# Side-chain replacements in a minibinder against *Strongyloides stercoralis* superoxide dismutase

Target, superoxide dismutase (possibly a single domain): MMATVRAKSKIYLVTDPTKAPTKYIGTLRLIQFNSGKIRINGNLFKLRRGYHGIHFHPNPDLGDGCKAAGRKLIVQNITVPESEAKNDGDLGSIYANKHGLARVNIYRKGVLSFDPPADLFRRSIVIHATVEEDLEKVPNADPNLLPLFRTRIACGLIAPRNVKG

Starting binder, 81 residues: MTKKEKEAKSKKNIDKLVDKLNEKQQDALADVVTFIDEISKGGINLSAEEVYIMISEKFPGLFDDVKDDLIEVIKSILELN

Folding the sequences together gives this model.
């Protein structure tokens, strides 16, 4: 399996929800292979113990505590309203252990690529706060509390990576 | 100290050390933390100084500028585990 594209995202922790984050917590490396599969791997520190949602987001903008990154990344089925569209940027979750360390190793195959329409070099990665009870373990959760589980706690831009130089 | 208090102290020491690291050192620290957990699970009883020597062999010179902070992190993880 040969890598065709390499990228990285330096991840910064939100400390002020009104500003772009500046506290570096680690780097995620992205590789897309000729099969179309994407691997995302790296190490992140300073996370609360537990599961955290991780997504690609549409805008390369980390302002407003990562909120400027936008809502869900939609690549498929672009003719439906946003509320009904699939979140093509959903990367599942990562686990931070008792040391605050998440060792990330994610594989995805599908519509994601560094070419349009996904256009990942023009996107961002956002990590969300997920309390000990993730969304799948809290069926019928109070709708007013669901946005708290999606609070953005860290994010980074996606940039080309030159492994050889 | 309770287990929760030891865990909080250990994480605080790790976060403080991480603030002083560059990207290469930080990736290496992830391996170090994982290694300490693995030796603890195996019942291997090493001092923090012995662990530091092993780390220094794997990553020569990499942590020289943060040696004392790293030893304190190792101590707190060993005590927690």
């Amino acid at each position: 399996m040969m890598a065709t594209v390499r990228a990285k995202s330096k991840i910064y922790l939100v400390t002020d929800p009104t500003k772009a984050p500046t506290k570096y917590i680690g780097t995620l490396r992205l590789i897309q292979f000729n099969s179309g599969k994407i691997r995302i791997n790296g190490n992140l520190f300073k996370l609360r113990r537990g599961y955290h949602g991780i997504h690609f987001h549409p805008n390369p903008d980390l302002g407003d505590g990562c909120k400027a990154a936008g809502r869900k990344l939609i690549v498929q089925n672009i003719t439906v309203p946003e509320s009904e569209a699939k979140n093509d940027g959903d990367l599942g979750s990562i686990y931070a252990n008792k040391h605050g360390l998440a060792r990330v190793n994610i594989y995805r195959k599908g519509v994601l690529s560094f070419d349009p329409p996904a256009d990942l070099f023009r996107r961002s990665i956002v990590i969300h706060a997920t309390v000990e009870e993730d969304l799948e373990k809290v069926p019928n959760a109070d709708p007013n509390l669901l946005p708290l589980f999606r609070t953005r706690i860290a994010c980074g831009l996606i940039a080309p990576r030159n492994v050889k130089g | 100290m309770t287990k929760k208090e030891k865990e909080a102290k250990s994480k605080k020491n790790i976060d403080k050390l991480v603030d002083k690291l560059n990207e290469k050192q930080q990736d290496a620290l992830a391996d170090v933390v994982t290694f300490i957990d693995e030796i603890s699970k195996g019942g291997i009883n090493l001092s923090a100084e012995e662990v530091y020597i092993m780390i220094s062999e794997k990553f020569p010179g990499l942590f020289d500028d943060v040696k004392d902070d790293l030893i304190e992190v190792i101590k707190s993880i060993l005590e927690l585990n």

The target site is a patch of strands and loops. F45, L101 and H99 offer packing surfaces, surrounded by basic residues including R29, K46, R49, K98 and R103. The binder meets it mainly with helices 1 and 2, helped by the end of helix 4.

All structures and binding outcomes here are computer predictions, not measurements. Each variant is built from and compared with the current lead, initially the starting binder.

## E23→D and L80→V

With E23→D and L80→V, predicted binding is sharply reduced. In helix 2, E23 hydrogen-bonds to target T27 and forms a salt bridge with R29; the shorter aspartate turns to target K10 and Y24 instead. V80, in helix 4, still touches target K98. Lost reach at position 23 is a plausible cause, though untested alone.

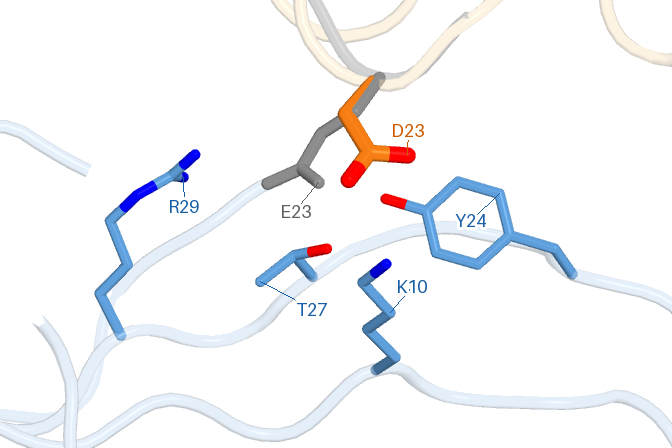
E23→D beside target K10, Y24, T27 and R29, with the old side chain gray, the new one orange and target residues blue. Only one of the repeated predictions is pictured each time, with dashes for its possible hydrogen bonds; the text goes by what most predictions agree on, which may be fewer bonds.

## E23→L and A30→G

Combining E23→L with A30→G makes the modelled interaction much weaker. The binder cannot be placed reliably, so its new contacts are unknown. Leucine cannot pair with target R29, while glycine tends to destabilize helices and lacks the methyl group that A30 rests against target N43, F45 and L101. Either could be responsible.

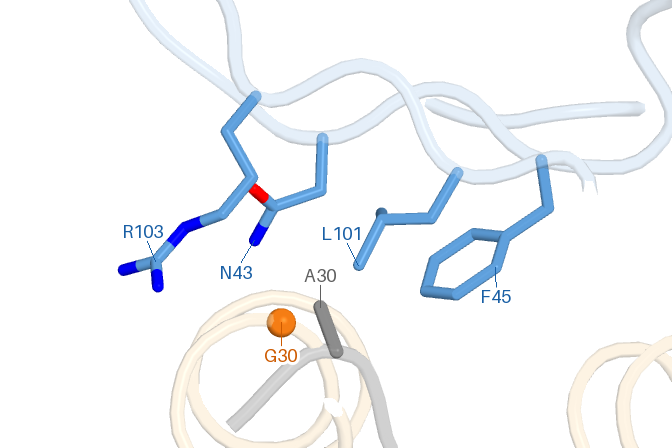
A30→G with target N43, F45, L101 and R103.

## K11→R

K11→R, in helix 1, improves predicted binding. Arginine retains lysine's contact with target G100 and adds a hydrogen bond to the backbone of target L47. Its guanidinium group offers more hydrogen-bond donors, which probably helps it engage this loop. This variant becomes the current lead.

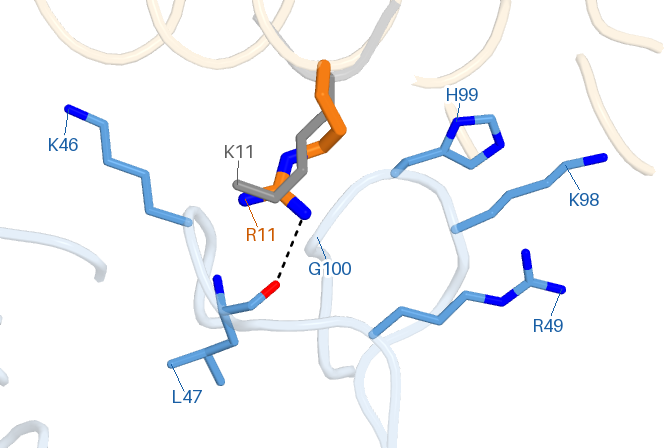
K11→R near target L47 and G100.

## T34→E and E38→S

The helix 2 pair T34→E and E38→S is computed to be unfavorable. E34 trades threonine's hydrogen bond with target R103 for a salt bridge and packing, and neither residue at 38 steadily touches the target. The new pairing looks suitable, but binder E7 and N81 both lose target K98, which may offset it.

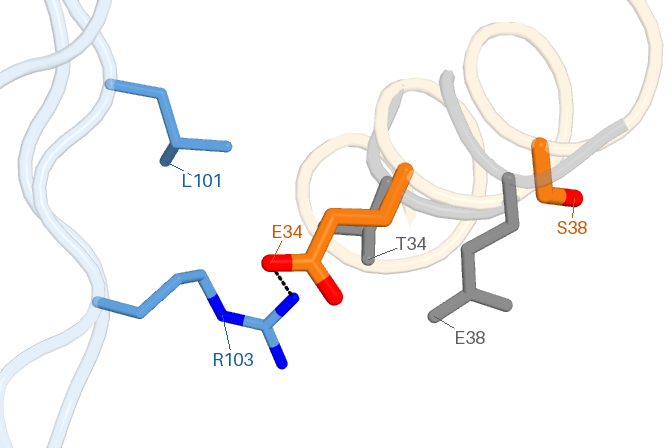
T34→E and E38→S, with target L101 and R103.

## A30→V and D37→L

Predicted binding falls steeply with A30→V and D37→L, and the binder shifts position. Residue 30 leaves target F45 and L101 for T27, R29 and G42. Residue 37, also in helix 2, gives up its hydrogen bond to target H99 and lies against R103. Branched valine may crowd alanine's space, although the lost polar contact could also matter.

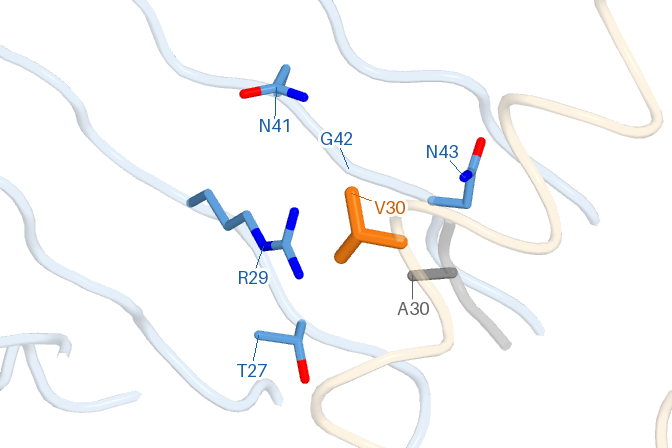
A30→V near target T27, R29 and G42, with the old binder overlaid on the new pose.

## D15→E and V33→L

D15→E with V33→L leaves predicted binding essentially unchanged. Residue 15, in helix 1, still contacts target K46, and residue 33, in helix 2, still meets target H99 and L101. Both positions appear to accept a little extra length with similar chemistry. Neither replacement is kept.

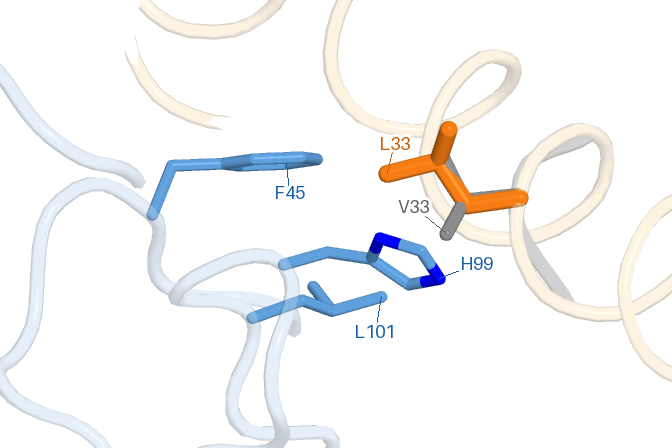
V33→L with target F45, H99 and L101.

## D27→N

D27→N alone greatly weakens the modelled interaction. Asparagine preserves the hydrogen bond from helix 2 to target N43 but loses the salt bridge with target R29. Because the side chains are nearly identical in shape, the result points to the importance of negative charge here.

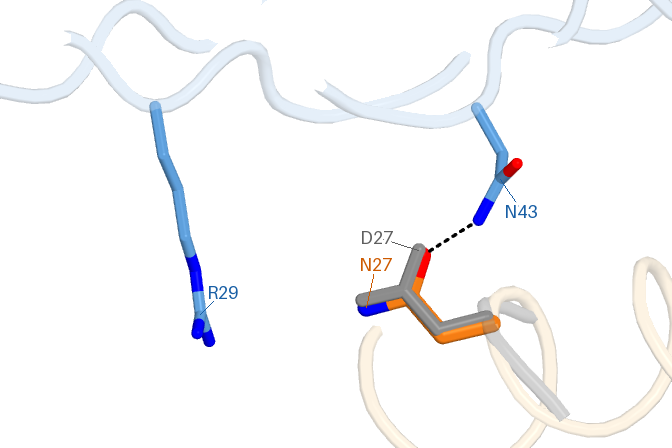
D27→N beside target R29 and N43.

## E7→D and D15→H

Together, E7→D and D15→H reduce predicted binding. From helix 1, E7 forms a salt bridge with target R49 and lies against K98, whereas aspartate holds no stable contact. H15 still touches target K46. The shorter acid probably cannot span the gap, though histidine may share responsibility.

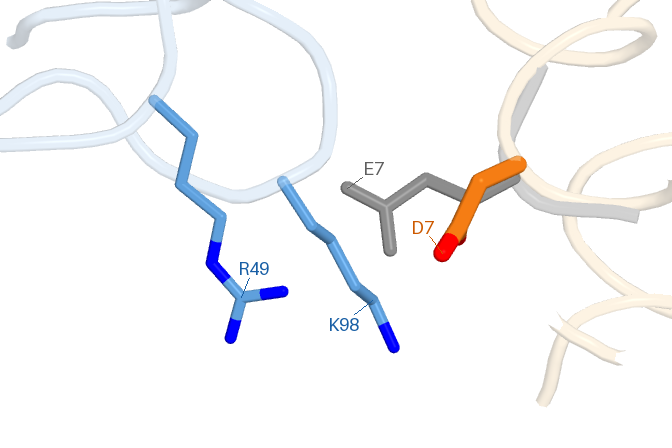
E7→D with target R49 and K98.

## L29→M

L29→M, in helix 2, is computed to be unfavorable. Both side chains pack against target F45, so the local contact offers little explanation. Elsewhere, binder E7 loses target K98, and binder E23 leaves target T27 while gaining K10 and Y24. Flexible methionine may seat the helix differently.

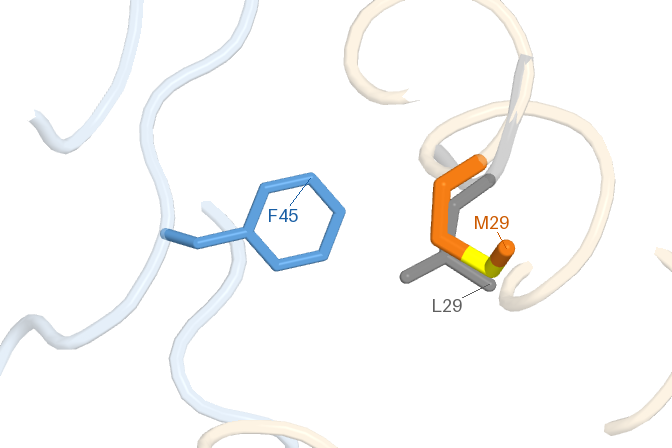
L29→M beside target F45.

## E23→D and A30→F

The modelled interaction gets weaker with E23→D and A30→F. D23 has no lasting partner, and F30 touches target L101 and R103 but loses alanine's contacts with N43 and F45. Binder I14 also loses target F45, and binder E7 loses R49 and K98. The ring may disturb how both helices sit, but its effect cannot be separated from the shortened acid's.

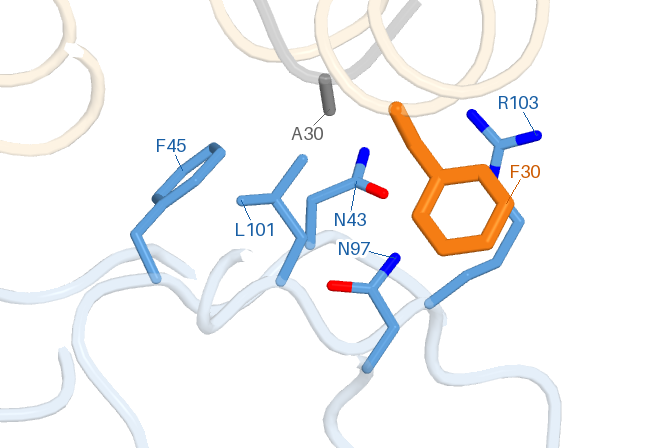
A30→F among target N43, F45, L101 and R103.

## E7→T

Predicted binding is reduced by E7→T. Threonine loses the salt bridge with target R49 and only grazes K98. Taken with the earlier aspartate variant, this suggests that position 7 needs a side chain both acidic and long.

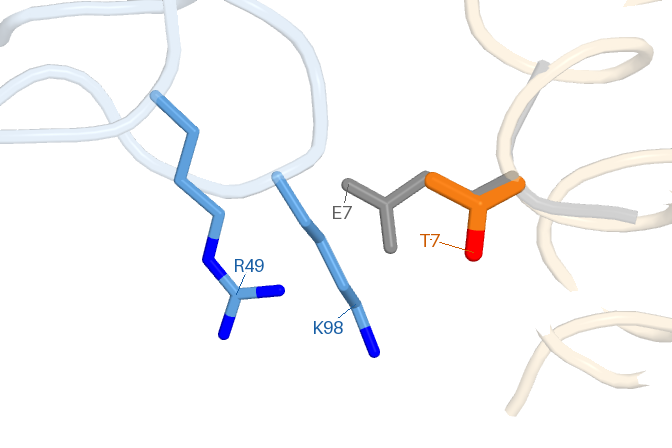
E7→T with target R49 and K98.

## D15→Y and Q26→V

D15→Y with Q26→V strengthens the modelled interaction. Y15 keeps target K46 and extends to G100. In helix 2, V26 gives up glutamine's hydrogen bond to the target I25 backbone, retains F45 and adds packing against Y24. Meanwhile, binder R11 moves its backbone hydrogen bond from target L47 to K98. Broader nonpolar contact may explain the gain, though neither replacement is tested alone. Both enter the current lead.

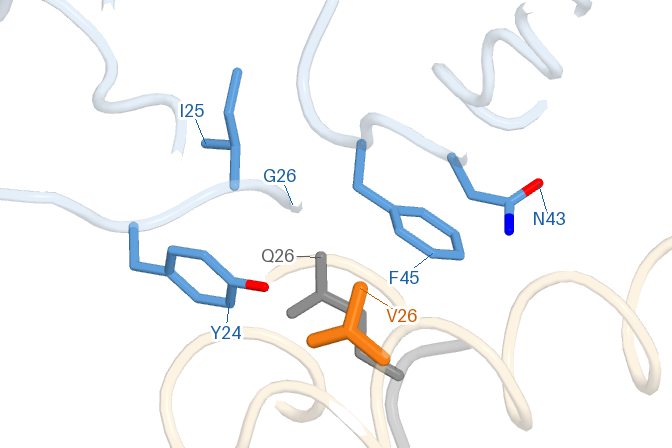
Q26→V near target Y24, I25 and F45.

## I14→S and A30→W

With I14→S and A30→W, predicted binding drops drastically, and no dependable binding arrangement emerges. In the current lead, I14 of helix 1 packs against target F45 and H99. Serine would remove much of that greasy surface, while tryptophan would demand far more room than A30 occupies. Both are plausible causes.

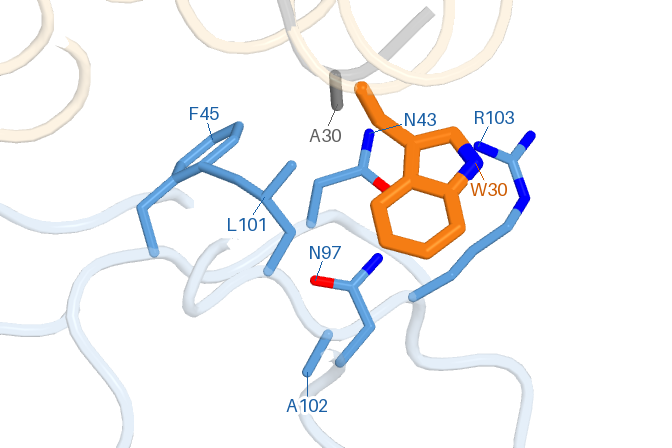
A30→W with target N43, F45, L101 and R103.

## R11→K and D27→N

R11→K plus D27→N is computed to be strongly unfavorable. K11 still touches target K98 and H99 but lacks the backbone hydrogen bond. N27 again keeps target N43 and loses R29, which binder E23 also releases. The earlier single replacements suggest that both changes cost something, with the lost charge probably dominant.

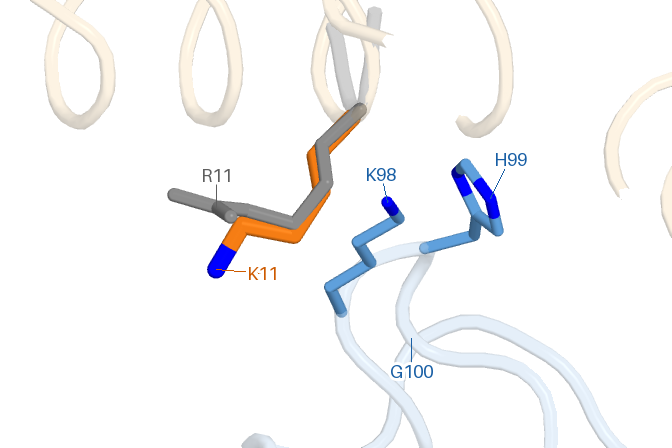
R11→K beside target K98, H99 and G100.

## R11→Q and D27→E

Predicted binding is reduced with R11→Q and D27→E. Q11 preserves the hydrogen bond to the target K98 backbone but no longer packs against that residue. E27 keeps the salt bridge with target R29 and loses the hydrogen bond to N43. Retained charge may explain why the decline is milder than in the asparagine variants.

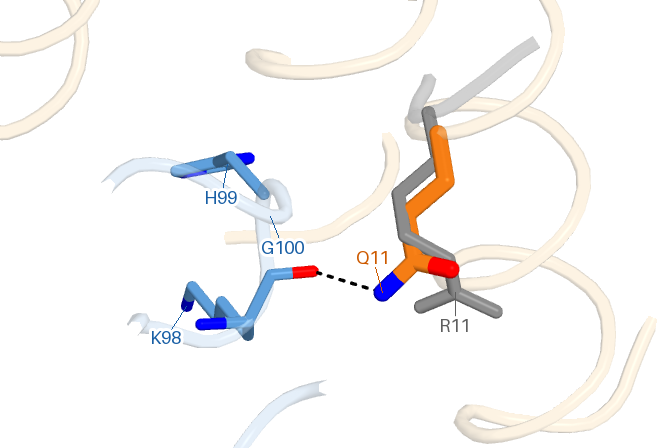
R11→Q beside target K98, H99 and G100.

## I14→F and Y15→S

The modelled interaction becomes far weaker with I14→F and Y15→S. F14 touches the same target residues as isoleucine, F45 and H99, while S15 keeps target K46 but loses G100. Binder N81 also loses its hydrogen bond to target K98. These modest changes do not fully explain so large a drop; the ring at 14 may fit poorly.

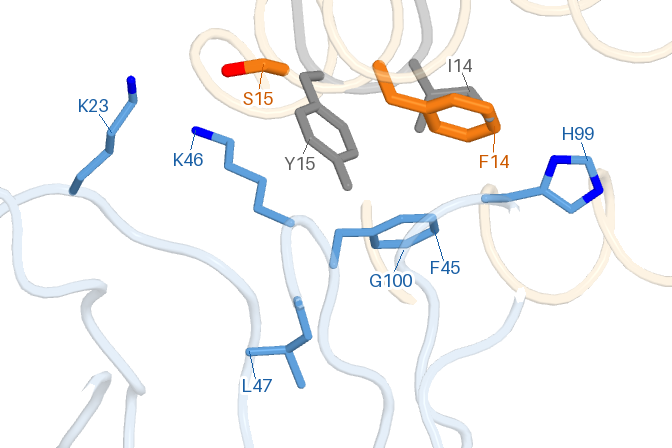
I14→F and Y15→S, with target F45, K46, H99 and G100.

## T34→E and S56→K

T34→E with S56→K improves predicted binding. E34 again forms a salt bridge and packs with target R103, while position 56, in helix 3, has no steady target contact before or after. Binder E23 regains its hydrogen bond to target T27, although binder K41 now sits near the like-charged target K98. The R103 pairing may help, but it also appeared in the unfavorable variant with E38→S, so the accompanying replacement or the surrounding sequence seems to matter. Both replacements are kept.

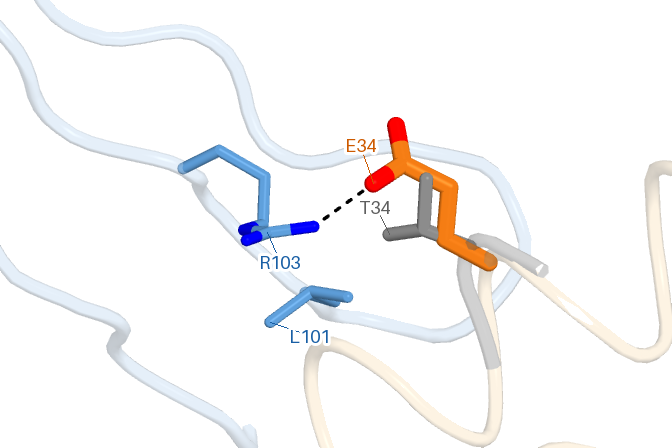
T34→E beside target L101 and R103.

## The final design

The best design carries K11→R, D15→Y, Q26→V, T34→E and S56→K. Its predicted binding is greatly improved over the start, and its interface is modelled with confidence.

Final sequence: MTKKEKEAKSRKNIYKLVDKLNEKQVDALADVVEFIDEISKGGINLSAEEVYIMIKEKFPGLFDDVKDDLIEVIKSILELN

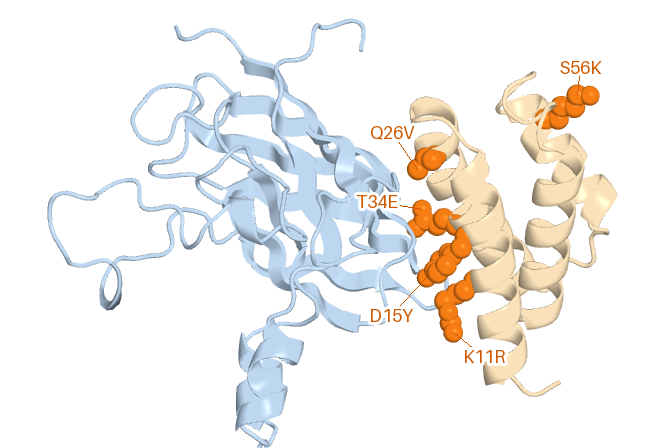
The final complex, with the target pale blue, the binder pale orange and side chains differing from the start shown as orange spheres.

## What this target wants from a binder

The predictions favor a close-fitting nonpolar center around target F45, H99 and L101, supplied by binder I14, V18, L29, A30 and V33. Leucine is preferred to methionine at 29. Every variant replacing A30 fares worse, though each includes a second change. Y15 and V26 together extend the packing toward target G100 and Y24.

Around this center, the predictions favor acids of suitable length facing the target's basic residues. The clearest cases are binder D27, which engages both target R29 and N43, and binder E7, which reaches target R49. Binder E23 also meets target R29, while D19 with target K46 and D31 with target R103 are untested pairs. E34 suits target R103 chemically, but its benefit appears to depend on context. At binder position 11, arginine is favored, donating a hydrogen bond to the target backbone.

The computed outcomes argue against neutralizing D27, shortening E7 or E23, putting glycine or bulkier residues at 30, and replacing I14 with serine or phenylalanine. Of these, only the warnings about D27 and E7 are backed by single replacements.